Interviewer: The target is a PD(D/E)XK endonuclease domain-containing protein from Aeromonas.

Target sequence: MDNRTIGDAGEYLVAFHLSRRGLSTALMNAGTKGVDILVTDDGKSVVSIQVKTSQGKSQPRQWMVGKHQPSPSANFFYVFCNIWEDLHSEPEMLVVPSDHVSRSVDWNAKVPLFKIQPEEKEKYQDNWNQILCCFSKQQD

Starting nanobody, numbered sequentially: DVQLQESGGGLVQAGGSLRLSCAASGSNSPFLAMGWWRQAPGKEREFVARITDYGLTLLADSVKGRFTISIDSAENTLALQMNRLKPEDTAVYYCFAPDTDIYWGQGTQVTVSS

Folding the sequences together gives this model.
Amino acid sequence: MDNRTIGDAGEYLVAFHLSRRGLSTALMNAGTKGVDILVTDDGKSVVSIQVKTSQGKSQPRQWMVGKHQPSPSANFFYVFCNIWEDLHSEPEMLVVPSDHVSRSVDWNAKVPLFKIQPEEKEKYQDNWNQILCCFSKQQD
Amino acid sequence: DVQLQESGGGLVQAGGSLRLSCAASGSNSPFLAMGWWRQAPGKEREFVARITDYGLTLLADSVKGRFTISIDSAENTLALQMNRLKPEDTAVYYCFAPDTDIYWGQGTQVTVSS
């Protein structure tokens, strides 16, 4: 699976998880800087999502986040996905606030990376409620 | 068991102020965010304010400039300072914390008289 197809798969997974929880999603055109998905409940409030997708078994898990430190916002999230080559394995999905990404990444590195140890994942893993609670919806 | 307990509600005249608090207990790890929703009689719940564990805030347009959300990390308590209160702010205010489950408080009544 090439890098473009892997990235698309990650975005579709994020859209799936949010749509099944009752939110409307819009995937942004290729080349839109810094935002891959817009999410809304009522068309008035919007949450922005940047999706980063990796494939493989390497630990600690890490994702490239681009060269420029983001301007964090309470309604801006990263979702980090890992997709396994084994199609029977469940993808990993980490919902991470933008201020956590902004603070944890070494933006002076040649390749800025979001890195996470396996024991640190619990608070982010499948935590779609961070996004749902930006709107009137609750996770069932 | 995680518990969220609100306090500080009451009756106040328009133009007055109240400070709501929410104490969290029973969690083994800190929440990534906490916030407030409110529900007026006959209306759906609406978002009021949210703060992340690093202090990044989001407020509903209807309360910007009047309400301030903060967290006291020393006491692990969430606060909502409500100034210039209006009758339209009358509602039950709910503390919330999004995690793998969403945790809600029992609610505290705020009543703003004309």

Designer: All structures and outcomes here are computed, with each effect inferred by comparing predicted interfaces rather than measured.

Interviewer: The first mutant is D53T+L56K. In the binder's CDR2, Asp53 hydrogen-bonds to target His100, and Leu56 lies against target Pro72, Ser73, Ala74 and Asp99. What happens to binding?

Designer: Predicted binding drops sharply, with no reliable placement. Lysine may suit that partly nonpolar patch poorly.

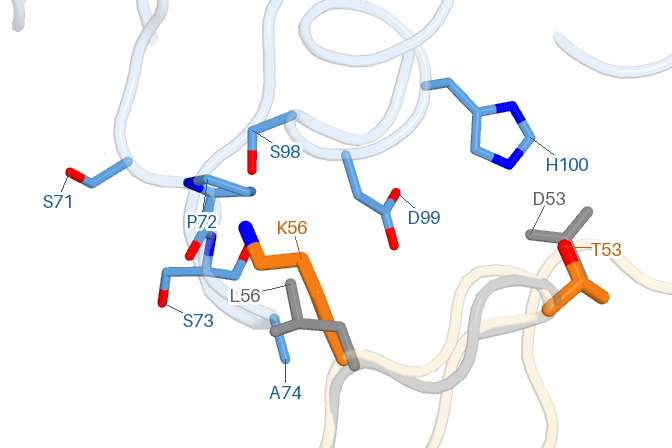
D53T+L56K overlaid on the earlier pose near target Pro72 and His100, with old side chains gray, new ones orange and target residues blue. Dashes in these pictures mark polar contacts in a single prediction; the text goes by what most predictions agree on, which may be fewer bonds.

Interviewer: Evaluate L32F+D99H. CDR1's Leu32 touches target Lys123, Tyr124 and Gln130; the backbone of CDR3's Asp99 bonds to target Asn129.

Designer: A worse binder, by prediction, and its position is uncertain. Phenylalanine might crowd the site.

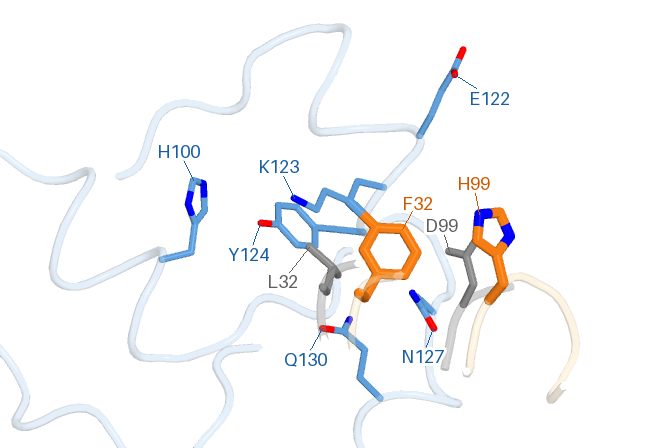
L32F+D99H near target Lys123, Tyr124 and Asn127.

Interviewer: Should D53L+F96D go into affinity maturation? Asp53 bonds to target His100, and CDR3's Phe96 rests on target Cys133.

Designer: No, it seems to undermine modelled binding badly. No dependable complex emerges, plausibly because a charge replaces a hydrophobic contact.

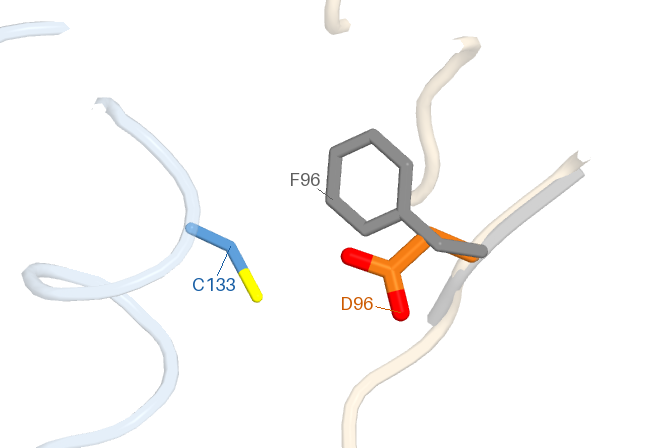
F96D overlaid on the earlier pose beside target Cys133.

Interviewer: Is L32F+I102T likely to be stickier? Leu32 meets target Lys123, Tyr124 and Gln130; CDR3's Ile102 meets target Asn129, Cys133 and Gln139.

Designer: No, it's predicted to be less sticky, with doubtful docking. Threonine offers less hydrophobic surface, though phenylalanine is suspect again.

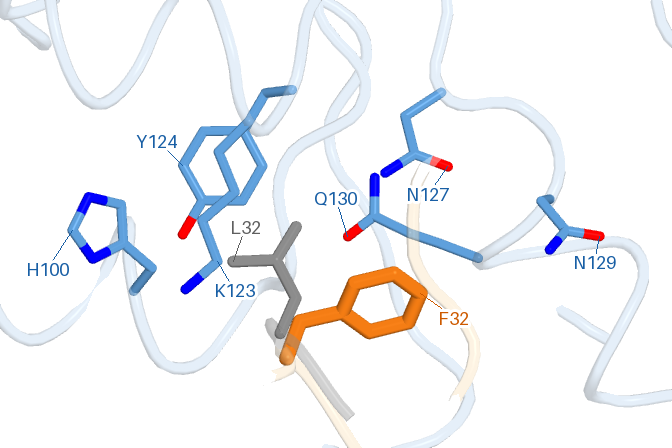
L32F near target Lys123, Tyr124 and Gln130.

Interviewer: Is L58A+D101R stronger than the incumbent? CDR2's Leu58 only grazes target Ala74 and Asn75, and CDR3's Asp101 grazes target Asn129.

Designer: Yes, predicted far stronger, so it becomes the incumbent. Both replacements remain peripheral, but binder Arg50 gains a hydrogen bond to target Asn75, and binder Thr52 contacts target Ala74. Perhaps alanine lets CDR2 settle closer; I can't separate that from the charge reversal.

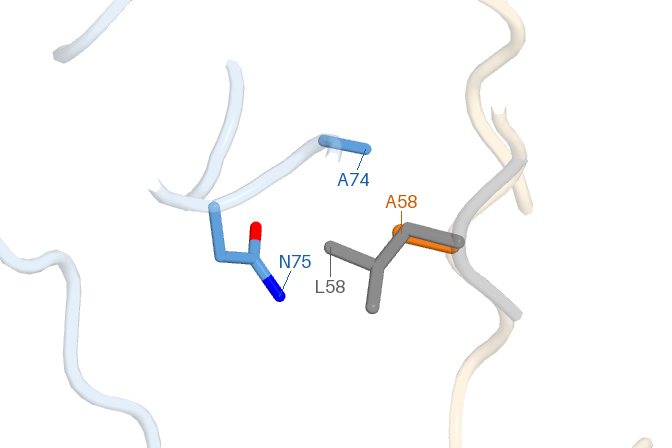
L58A beside target Ala74 and Asn75.

Interviewer: Should I prioritize L32D+I102Q? Leu32 still touches target Lys123, Tyr124 and Gln130, and Ile102 covers target Asn129 and Cys133.

Designer: No, predicted binding falls steeply, and the orientation is unresolved. Losing both hydrophobic side chains may cost too much.

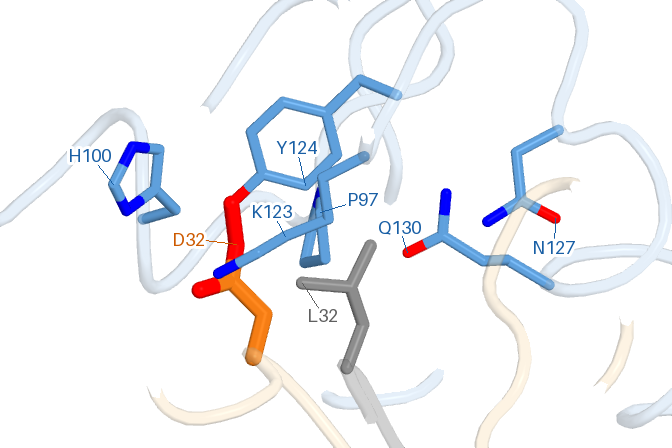
L32D near target Pro97, Lys123 and Tyr124.

Interviewer: Suppose I pair the same Leu32 mutation differently, as L32D+T100I. CDR3's Thr100 bonds to target Asn129 through its backbone. What happens?

Designer: Computed binding decreases greatly. Yet Asp32 forms a salt bridge with target Lys123 and a hydrogen bond with Tyr124, while Ile100 keeps the backbone bond and touches target Asn127. Binder Asp53 loses target His100, and framework Trp37 loses target Gln138, but the contacts don't clearly explain so large a fall.

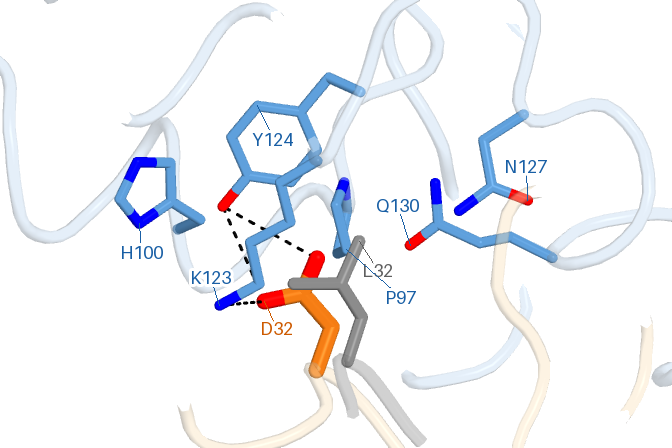
L32D beside target Lys123, Tyr124 and Gln130.

Interviewer: Evaluate T52Q+F96K. CDR2's Thr52 touches target Ala74 and hydrogen-bonds to target Asp99; Phe96 covers target Cys133.

Designer: A much worse binder in the prediction, with no settled arrangement. Glutamine may be too long, and lysine too polar.

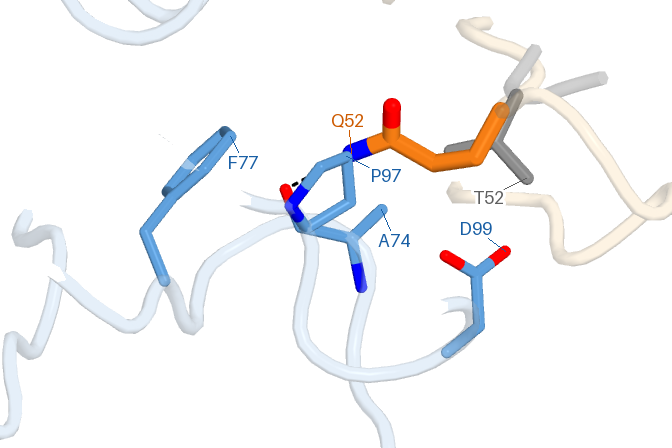
T52Q near target Ala74 and Asp99.

Interviewer: Should L32Y+I102V go into maturation? Leu32 adjoins target Lys123, Tyr124 and Gln130; Ile102 adjoins target Asn129 and Cys133.

Designer: No, expected binding suffers heavily, and placement is unreliable. Another ring at 32 may be too bulky, while valine shortens the reach toward Cys133.

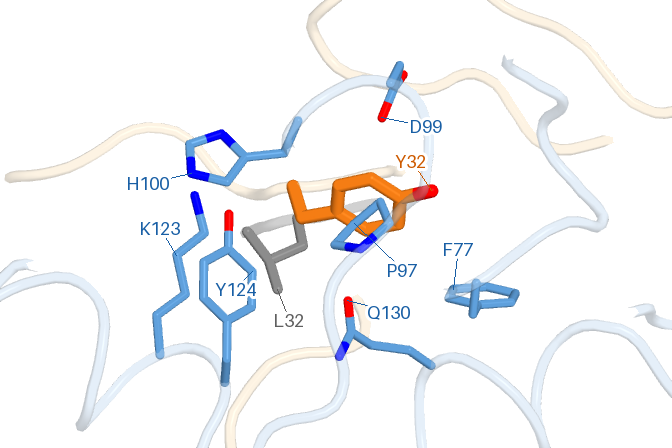
L32Y near target Pro97, Lys123 and Tyr124.

Interviewer: Is L32F+L56D likely to be stickier? Leu32 keeps those partners, and Leu56 contacts target Pro72, Ser73 and Asp99.

Designer: No, it's modelled as far less sticky, without a trustworthy fit. Besides the ring at 32, Asp56 could repel target Asp99.

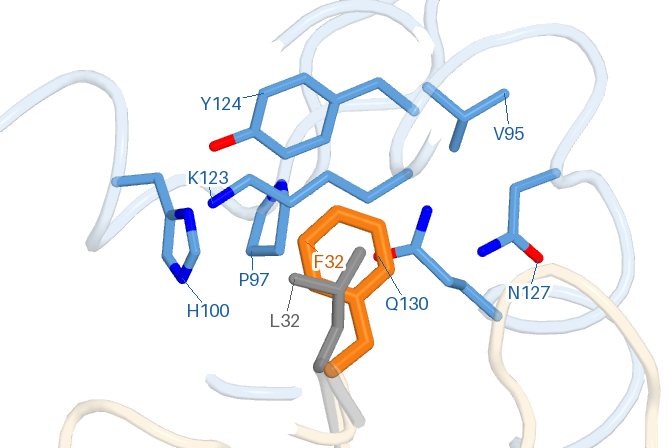
L32F overlaid on the earlier pose near target Lys123 and Tyr124.

Interviewer: Is L32S+P98I stronger than the incumbent? CDR3's Pro98 lies against target Asn129, Gln130 and Cys133, sharing Gln130 with Leu32.

Designer: No, predicted far weaker, with an uncertain binding mode. Serine may sacrifice leucine's packing without adequate compensation; isoleucine's part is unclear.

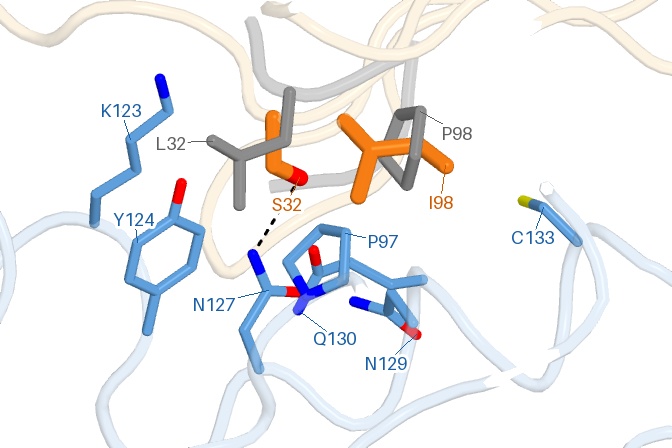
L32S+P98I near target Tyr124, Gln130 and Cys133.

Interviewer: Should I prioritize T52V+F96I? Thr52 touches target Ala74 and bonds to target Asp99, while Phe96 sits on target Cys133.

Designer: No, computed binding falls a long way. Ile96 still reaches Cys133, but Val52 holds no lasting contact, and binder Asp53 loses target His100. Valine matches threonine's shape without the hydroxyl, suggesting that group matters.

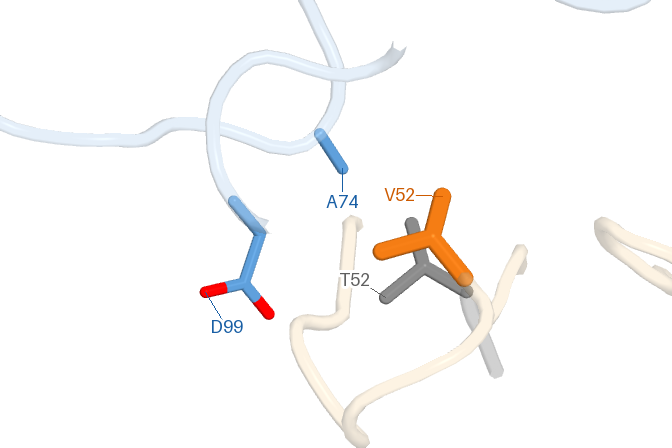
T52V near target Ala74 and Asp99.

Interviewer: What happens with F96W+I102N? Both original residues contact target Cys133, and Ile102 also meets target Asn129.

Designer: Predicted binding decreases. Trp96 retains Cys133, while Asn102 instead hydrogen-bonds to the target's tail at Gln138, Gln139 and Asp140. Packing on target Phe135, Ala74 and Gln130 is reduced elsewhere. Bonds to a possibly flexible tail may not repay those losses.

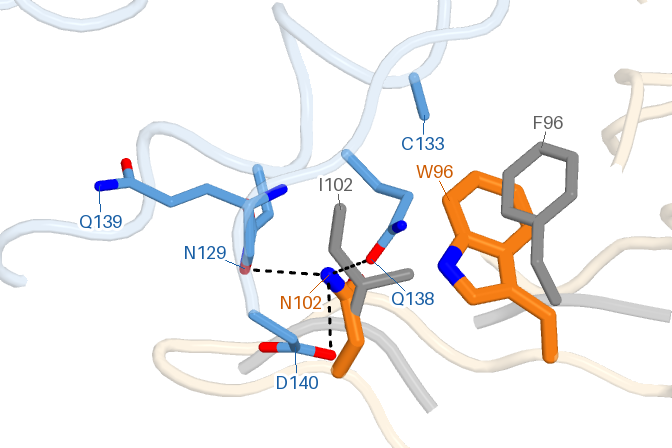
F96W+I102N near target Cys133, Gln138 and Asp140.

Interviewer: Evaluate Y54G+P98V+T100I. CDR2's Tyr54 lies against target Asp99, His100 and Arg103; Pro98 against target Asn129, Gln130 and Cys133. Thr100's backbone bonds to target Asn129.

Designer: A better binder, as predicted, and the new incumbent. Gly54 makes little contact, Val98 keeps proline's partners, and Ile100 adds target Lys123 to the backbone bond. Binder Asp99 gains a backbone bond to target Asn127, although Leu32 loses Lys123 and Asp53 loses His100. CDR3 may seat better, but no single mutation earns the credit.

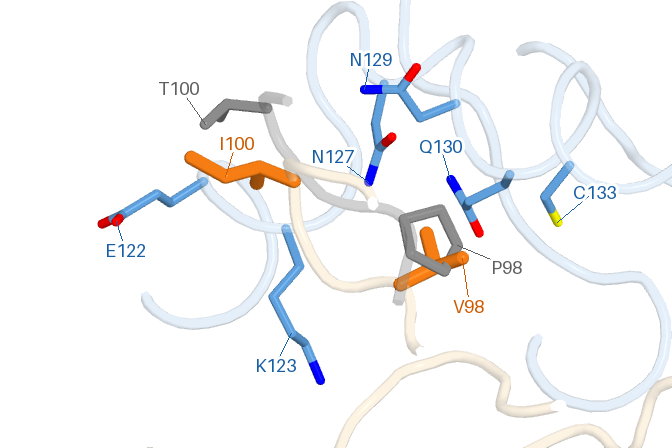
P98V+T100I near target Lys123, Asn129 and Cys133.

Interviewer: Should R50T+D53V go into maturation? CDR2's Arg50 bonds to target Asn75 and Ala74's backbone, and touches target Cys134. Asp53 now sits near target Asp99, a like charge.

Designer: No, it seems to undermine predicted binding severely, leaving docking ambiguous. Threonine probably can't span arginine's contacts, outweighing any relief from repulsion.

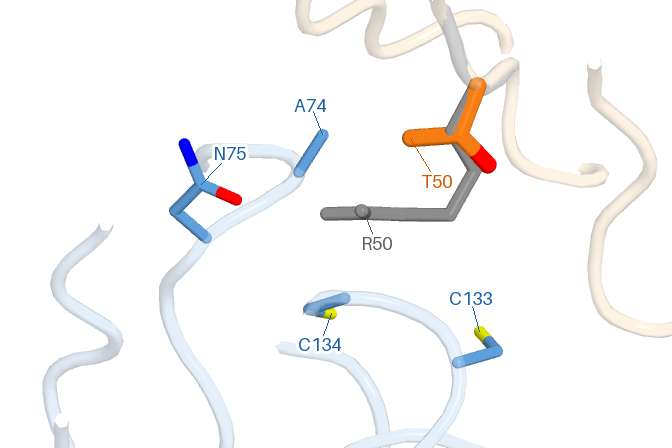
R50T overlaid on the earlier pose near target Ala74, Asn75 and Cys134.

Interviewer: Is L32D+D53S likely to be stickier? Leu32 now touches target Tyr124 and Gln130, and Asp53 remains near target Asp99.

Designer: Yes, it's predicted stickier and becomes the incumbent. Asp32 makes a salt bridge with target Lys123, hydrogen-bonds to Tyr124 and Gln130, and touches Pro97. Ser53 makes little contact but presumably relieves repulsion, and binder Gly54's backbone now bonds to target Asp99. Since L32D appeared in losing mutants earlier, its value seems to depend on context.

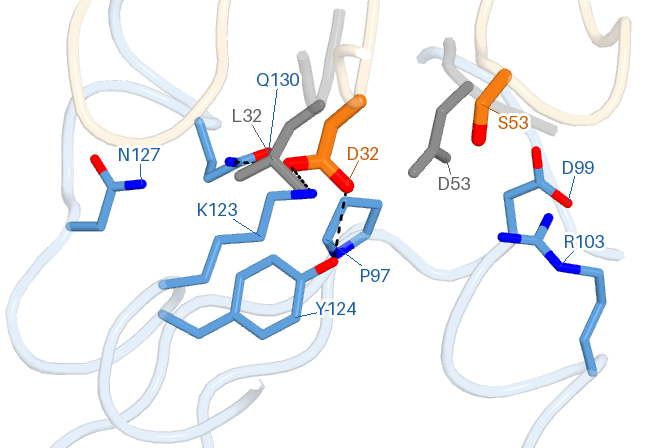
L32D+D53S near target Asp99, Lys123 and Tyr124.

Interviewer: Is A58P+I100V+I102Q stronger than the incumbent? Ala58 skims target Ala74 and Asn75. Ile100 touches target Lys123 and bonds to Asn129; Ile102 contacts target Asn129, Cys133 and Gln138.

Designer: No, predicted much weaker, with no convincing placement. Proline may distort the backbone, and glutamine again removes hydrophobic cover from Cys133.

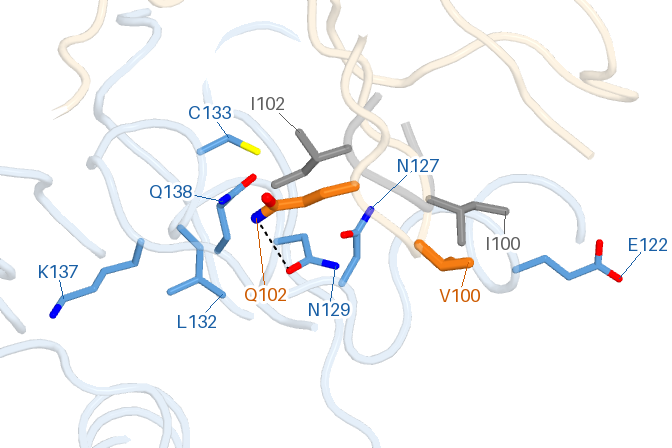
I100V+I102Q near target Asn129, Cys133 and Gln138.

Interviewer: Should I prioritize L56I+I100V? Leu56 contacts target Pro72, Ser73 and Asp99; Ile100 has target Lys123 and its backbone bond to Asn129.

Designer: No particular reason; predicted binding is about unchanged, so the incumbent stays. Ile56 keeps leucine's partners, while Val100 only brushes the target. Similar aliphatic side chains seem tolerated, so I100V probably wasn't the previous mutant's main problem.

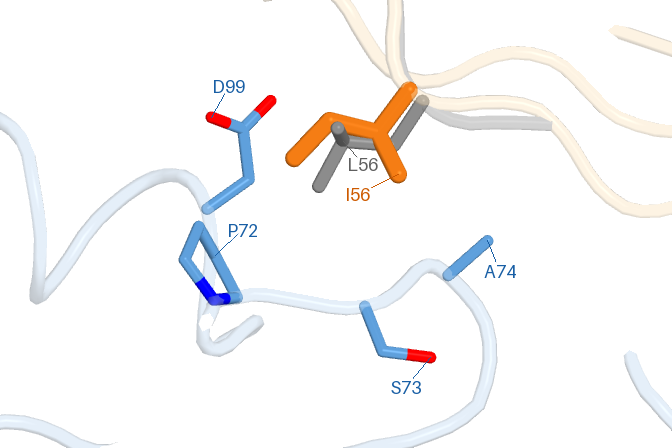
L56I beside target Pro72, Ser73 and Asp99.

Interviewer: Which design is best overall?

Designer: The one carrying L32D+D53S+Y54G+L58A+P98V+T100I+D101R, with a confidently modelled interface and predicted binding far above the start.

Final sequence: DVQLQESGGGLVQAGGSLRLSCAASGSNSPFDAMGWWRQAPGKEREFVARITSGGLTALADSVKGRFTISIDSAENTLALQMNRLKPEDTAVYYCFAVDIRIYWGQGTQVTVSS

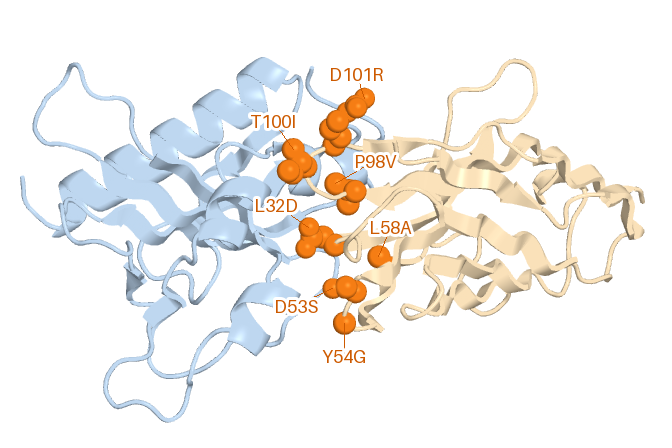
The final complex, with the target pale blue, the binder pale orange and mutated side chains as orange spheres.

Interviewer: What does this target want from a binder?

Designer: The predictions favor hydrophobic cover on the target's helix around Cys133, from binder Phe96, Val98 and Ile102, with Trp37 alongside and CDR3 backbone bonds to target Asn127, Asn129 and Gln130. In CDR2, they favor Arg50 reaching target Ala74 and Asn75, Thr52's hydroxyl at target Asp99, small uncharged residues at 53, 54 and 58, and leucine or isoleucine at 56. In that setting, binder Asp32 suits target Lys123 and Tyr124. Arg101 comes along, though its role is unexplained.

They disfavor rings at binder position 32, charges at 56 or 96, and shorter or polar replacements for Ile102. Every mutant combines mutations, so these individual preferences remain inferences.